# Editing a minibinder against a HEPN domain-containing protein

The binder covered a mostly helical surface of a HEPN domain-containing protein, where aromatic side chains lay among polar and charged ones. All structures and binding effects here were calculated, and none was measured.

Target: MRLLKVSQISKKVKWCLNKAKRELEETGIHRGLVEGEPDISLAEKHITKAEHNLNAAFYFERGGYGDWSMSAFFYCLYHCLLAISKKFGYESRNQECTLALIELLKEEGKINIDSKFIDTLKITKSKETDHSVIRMREDFQYGVELDFEKKDEFNELVELCRELINTTKEIIHS

Starting binder, 64 residues: MDKRLLDRLEVMAQAIRNADSPEERQRLISRAMRFINRNFGDDPKAFERAVDLLLRRVEEAREQ

The two are predicted to dock like this:
């Protein structure tokens, strides 16, 4: 019998799958990861939701609601990852599990996306609600702005969202 | 649109209007956007209406 070194990401995804199994057995409701059949139609619906959130970011910025744009960018990126998850037959109800699944698919060579998208999601999530290591570093170095006083940051996030949407469409239809 | 979900949006809008700090305001906005994506994200028109309703209710205090 040959032992293969199991990556930390592979262990996290396995934990997510087992979490959902236990929760379904105990309560019938899960906050984990479930493997099933690929669903391109539902993956396309997630791309539409990503595009809706990108449009919302522009609406917020034009209306003087720049502080709302950060949440819109987060959900734009996140729905792209959910679309990829559905392409490969996964349903996720847990953001950390979604991120881990995407990293596993990348590690396995099934998708090729830049790590900057996952890194940006972690930073964006931290600015919303949590004190993650990434958020704490961002807070100490650059501060947290409630609106986009720096137009370059808004435009960078727009371009990042457009890039991931296009990459996601390529992945789904490959 | 479910009246229960609309009533919750109104509560969220009031909380955002009454936030005590920029940090609390951002947290409440993030929570409202999570709620909208979860409950209205499957229907593009419902999503648009939910965002518009939330912003109008938050704006209401600014105009008065």
């Amino acid at each position: 019998m040959r032992l293969l070194k199991v990556s930390q990401i592979s262990k996290k995804v396995k934990w997510c799958l087992n979490k959902a199994k236990r929760e379904l057995e105990e309560t019938g409701i899960h906050r984990g990861l479930v493997e099933g059949e690929p669903d391109i139609s539902l993956a396309e619906k997630h791309i539409t939701k990503a595009e809706h959130n990108l449009n919302a970011a522009f609406y917020f910025e034009r209306g003087g609601y720049g502080d709302w744009s950060m949440s819109a960018f987060f959900y734009c990126l996140y729905h792209c990852l959910l679309a990829i998850s559905k392409k490969f037959g996964y349903e996720s109800r847990n953001q950390e599990c979604t991120l881990a699944l995407i990293e596993l698919l990348k590690e396995e060579g099934k998708i090729n996306i830049d790590s900057k998208f996952i890194d940006t999601l972690k930073i964006t999530k931290s600015k919303e609600t949590d004190h993650s290591v990434i958020r704490m570093r961002e807070d100490f170095q650059y501060g947290v702005e409630l609106d986009f006083e720096k137009k370059d940051e808004f435009n960078e996030l727009v371009e990042l969202c457009r890039e991931l949407i296009n990459t996601t469409k390529e992945i789904i239809h490959s | 649109m479910d009246k229960r979900l609309l009533d919750r949006l109104e509560v969220m809008a009031q909380a955002i209007r009454n936030a005590d700090s920029p940090e609390e305001r951002q947290r409440l906005i993030s929570r409202a956007m999570r709620f909208i994506n979860r409950n209205f994200g499957d229907d593009p028109k419902a999503f648009e209406r939910a965002v518009d309703l939330l912003l109008r209710r938050v704006e209401e205090a600014r105009e008065q």

Binder helices 2 and 3 made most of the contacts, spanning the target from Lys49 and His52 to Phe60, Trp68 and Tyr75. Each step edited the best design so far, called the reference. Edits always refer to binder positions.

## Helix 2 and its neighbors

With S30K/N37V/G41D in place, the target was predicted to be engaged worse than by the starting design. Binder Ser30 had rested against target Glu128, Asn37 had hydrogen-bonded to target Asn53 and His79, and Gly41 had grazed target Lys49. The variant had no reliable placement. Valine cannot make those side-chain hydrogen bonds, but any of the edits could have been responsible.

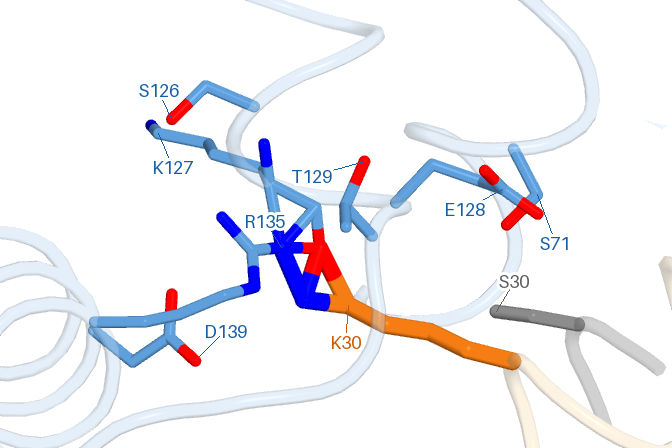
S30K near target Ser71 and Glu128, with the old side chain gray, the new one orange and target residues blue. Dashes in these pictures mark polar contacts in a single prediction; some don't hold up in repeat predictions, and the text doesn't count them.

Swapping in S30D/N37D/E59F gave a weaker predicted binder, again without a dependable pose. Aspartate at 37 kept asparagine's shape but lost its donor group, while phenylalanine at 59 could not reproduce glutamate's hydrogen bond to target Tyr65. Neither change was separated from S30D.

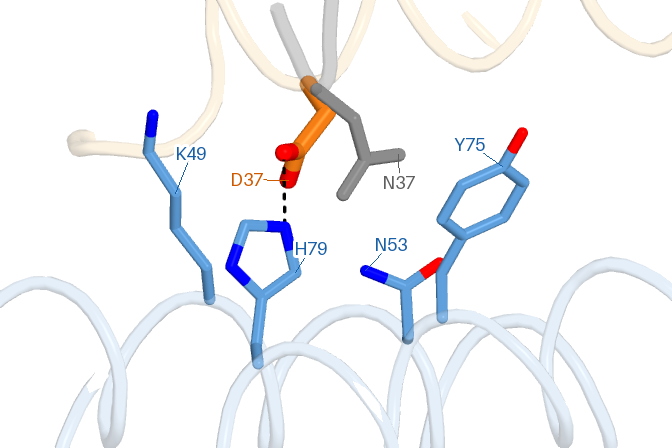
N37D with target Lys49, Asn53, Tyr75 and His79.

G41Q/L55K/R62Y was worth a look, because it impaired modelled binding. Binder Gly41 and Arg62 had been marginal, whereas Leu55 had nestled among target Tyr59, Phe60, Tyr65 and Trp68. A charge in that aromatic cluster was a plausible cause, though the pose was too uncertain to show it.

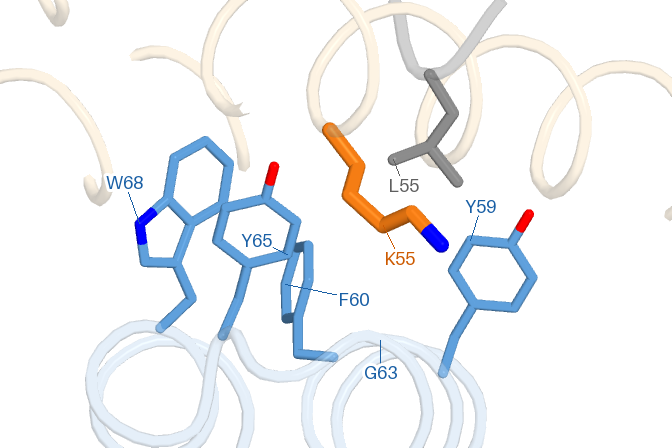
L55K with target Tyr59, Phe60, Tyr65 and Trp68.

## The loop between helices 2 and 3

With D42W, predicted engagement was better, and this variant became the reference. Binder Asp42 had formed a salt bridge with target Lys49. Tryptophan instead lay against target Leu42, Lys45 and Lys49, and the backbone of binder Asn37 gained a hydrogen bond to Lys49. Lysine has a long hydrocarbon stem, and covering it may have outweighed the lost charge pair.

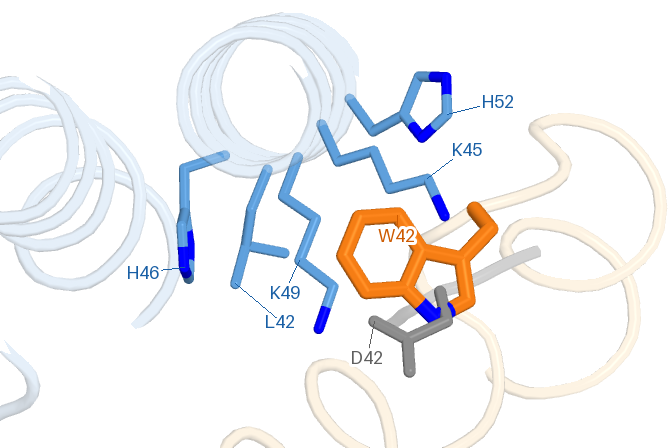
D42W with target Leu42, Lys45 and Lys49.

## Around target Phe60 and Trp68

Adding S30R/R38F/L54F left the binder weaker by prediction, with no trustworthy pose. Binder Ser30 and Arg38 had only brushed the target, while Leu54 had leaned on target Trp68. All three replacements changed shape considerably, so crowding was possible but could not be pinned on one.

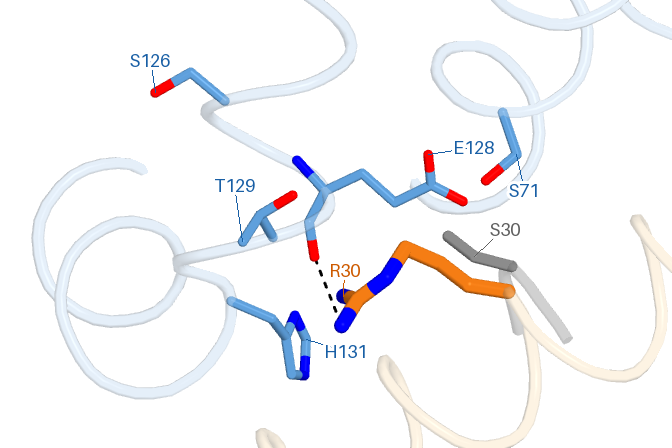
S30R with target Ser71, Ser126 and Glu128.

V51A deserved a look, because it reduced computed binding on its own. Binder Val51 had sat against target Phe60, and alanine probably could not reach that ring as well. The new complex was too uncertain to inspect.

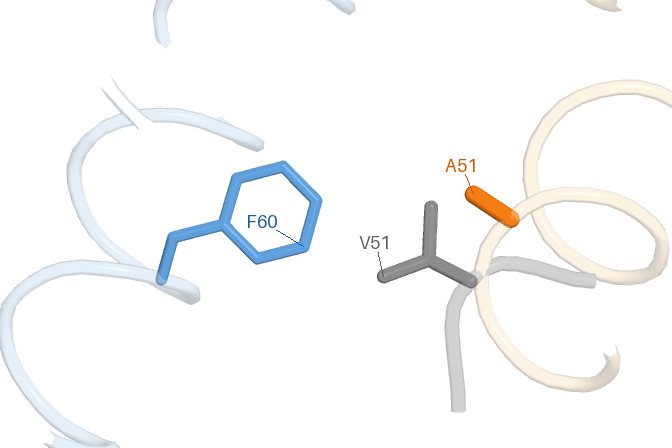
V51A beside target Phe60.

With I16V, the target was expected to be held less well than by the reference. Binder Ile16 had reached from helix 1 to target Trp68. Valine is one carbon shorter and may have loosened that contact in this background, but no firm pose emerged.

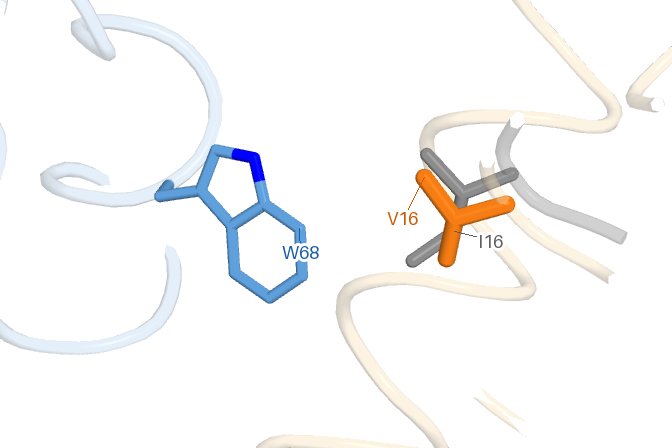
I16V beside target Trp68.

Swapping in I29M also produced a weaker predicted binder with no settled placement. Binder Ile29 had pressed on target Trp68. Methionine is similarly hydrophobic but unbranched and flexible, which suggested that shape mattered here.

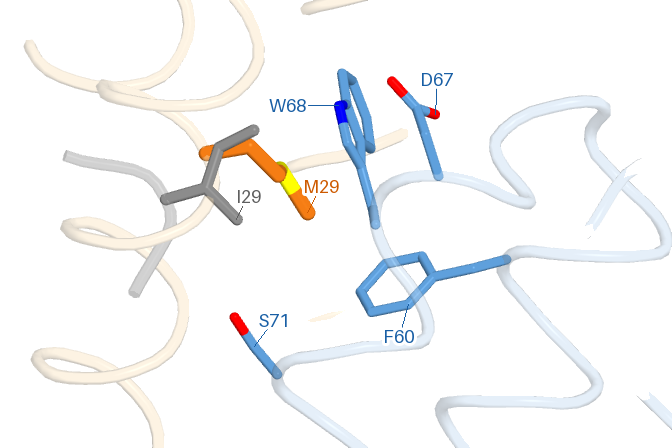
I29M with target Phe60, Asp67, Trp68 and Ser71.

## From target Ser71 to Lys45 and His52

S30D/W42Q/P44Q merited a look, because it improved predicted binding, and it became the reference. Where serine had hardly made contact, binder Asp30 hydrogen-bonded to target Ser71 and made a backbone hydrogen bond with Tyr75. Binder Gln42 gave up target Leu42 but stayed against Lys45 and Lys49, adding a hydrogen bond to the Lys45 backbone. Gln44 lay on target His52 as proline had, and binder Gln26 now met target Asp67.

The added polar contacts may have helped, though no edit could be credited alone. S30D had already appeared in a losing combination, so its partners or background evidently mattered.

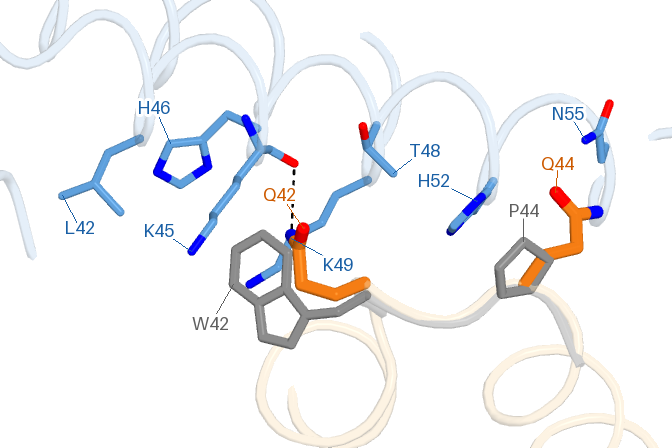
W42Q/P44Q with target Leu42, Lys45, Lys49 and His52.

With R38K, modelled engagement was about as good as the reference's, and the edit was not kept. Both side chains were positive and only skimmed target Lys49, so little changed.

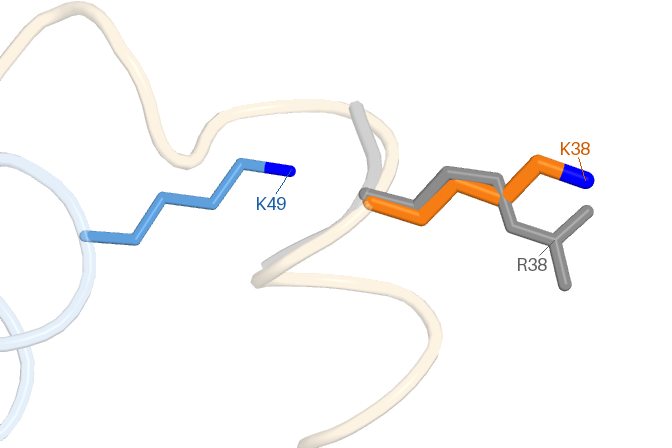
R38K beside target Lys49.

Putting in F47A made the binder far weaker by prediction and left its placement unresolved. Binder Phe47 had covered target His52, Asn53 and Ala56. Reducing that ring to a methyl group probably removed a major packing surface.

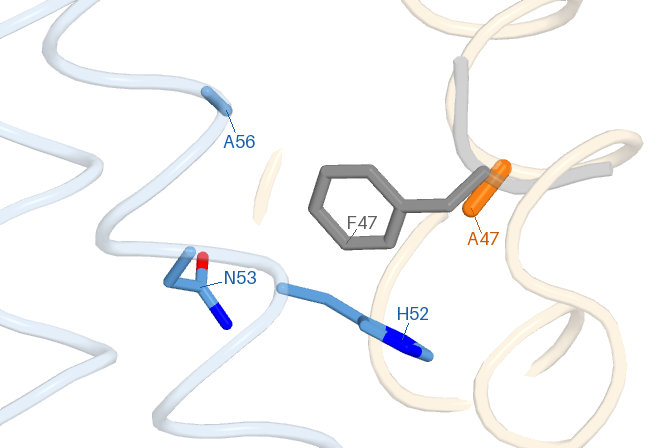
F47A laid onto the earlier design's pose, with target His52, Asn53 and Ala56.

## The rim and target Trp68

I16V/E23K/F40Y was worth a look, because it greatly improved computed binding, and it became the reference. Binder Val16 only grazed target Trp68, Lys23 came faintly into reach of target Lys127, and position 40 still had no lasting target contact. Binder Phe47 even lost its contact with target Ala56. These contacts did not explain the gain. Since I16V alone had lost earlier, the other edits or the changed background presumably made the difference.

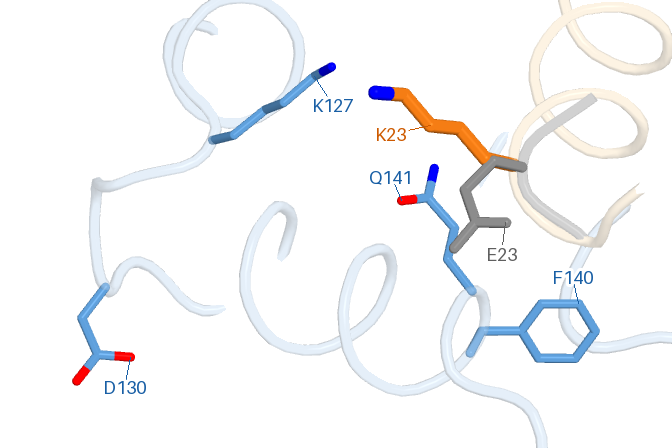
E23K with target Lys127, Asp130, Phe140 and Gln141.

With L54M, the target was predicted to be engaged better still, and the edit was carried forward. Leucine and methionine both rested on target Trp68. The flexible, sulfur-containing chain may have fitted this side of the ring more closely, although the same swap from isoleucine had hurt at binder position 29.

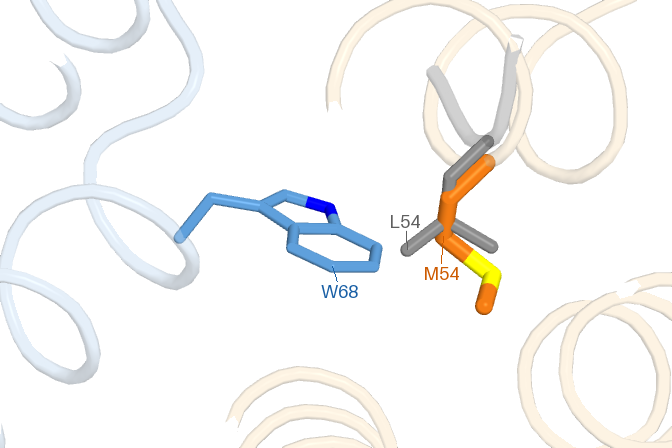
L54M beside target Trp68.

## Polar contacts along helices 2 and 3

Swapping in N37E/R38Y/D52V gave a much weaker predicted binder. Binder Glu37 bonded to target Asn53 and His79 and touched Tyr75, but lacked Asn37's backbone hydrogen bond to Lys49. Tyr38 remained peripheral, and binder Val52 replaced a hydrogen bond to target Tyr59 with simple packing. Binder Val16 and Gln42 also gained contacts with target Trp68 and Thr48, respectively. The lost hydrogen bonds or a partly buried charge might have outweighed these additions.

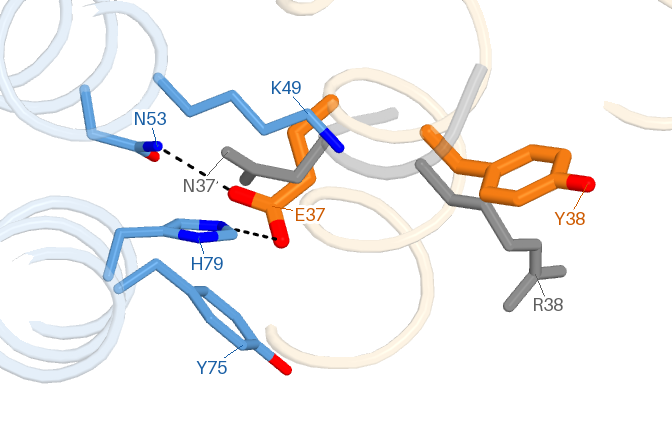
N37E/R38Y with target Lys49, Asn53, Tyr75 and His79.

D30E was worth examining, because it lowered modelled binding. Glutamate kept aspartate's bonds to target Ser71 and Tyr75, while binder Val16 gained target Trp68 and Asn37 gained Tyr75 and His79. However, binder Gln26 lost its hydrogen bond to the target Asp67 backbone. The extra methylene may have nudged helix 2 into a poorer position.

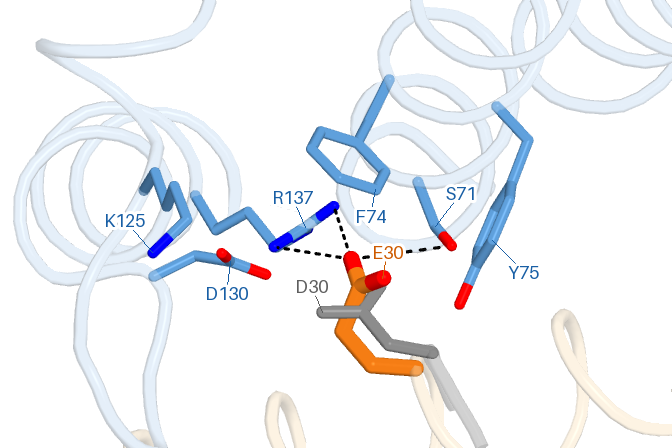
D30E with target Ser71, Phe74, Tyr75 and Lys125.

With R38K/D43N/Q44F, predicted engagement fell below that of the reference. Binder positions 38 and 43 stayed marginal, while Phe44 kept glutamine's contact with target His52 and added target Asn55. R38K had been neutral earlier, so suspicion fell on the other two, but the contacts offered no clear cause.

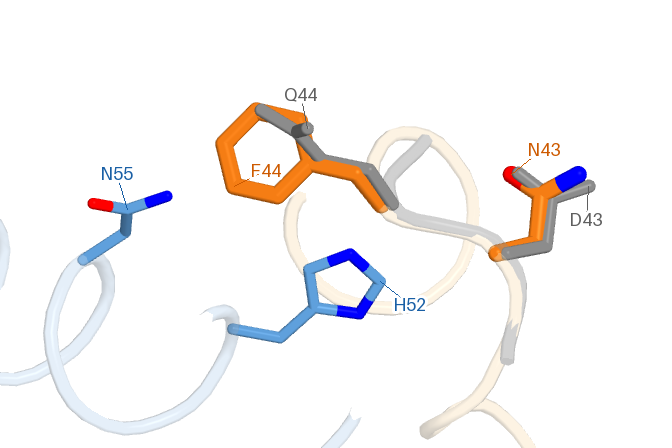
D43N/Q44F with target His52 and Asn55.

## The whole interface

The best design was the reference established by L54M. It carried I16V/E23K/S30D/F40Y/D42Q/P44Q/L54M relative to the start, had a confidently modelled interface, and was predicted to bind far better.

Final binder: MDKRLLDRLEVMAQAVRNADSPKERQRLIDRAMRFINRNYGQDQKAFERAVDLMLRRVEEAREQ

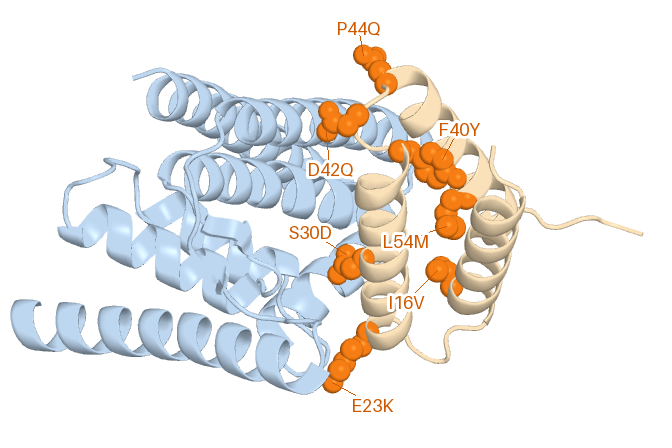
The final complex, with the target pale blue, the binder pale orange and side chains differing from the start as orange spheres.

The predictions favored a well-fitted hydrophobic center. Single edits supported an aromatic ring at binder position 47 over target His52 and Asn53, valine at 51 against Phe60, and isoleucine at 29 and methionine at 54 against Trp68. Binder Met33, Leu55 and Val58 completed that center, though none was tested alone.

Around it, the favored design used polar side chains. Binder Asp30 reached target Ser71 and did better than glutamate, Asn37 bonded to target Asn53, and Gln42 to the Lys45 backbone. Binder Arg25 paired with target Asp67, and Asp52 bonded to target Tyr59.

The predictions argued against shrinking binder positions 47 or 51 and, less directly, against charging 55 or replacing Asn37. Extra contacts alone were a poor guide, since several variants gained them and still lost.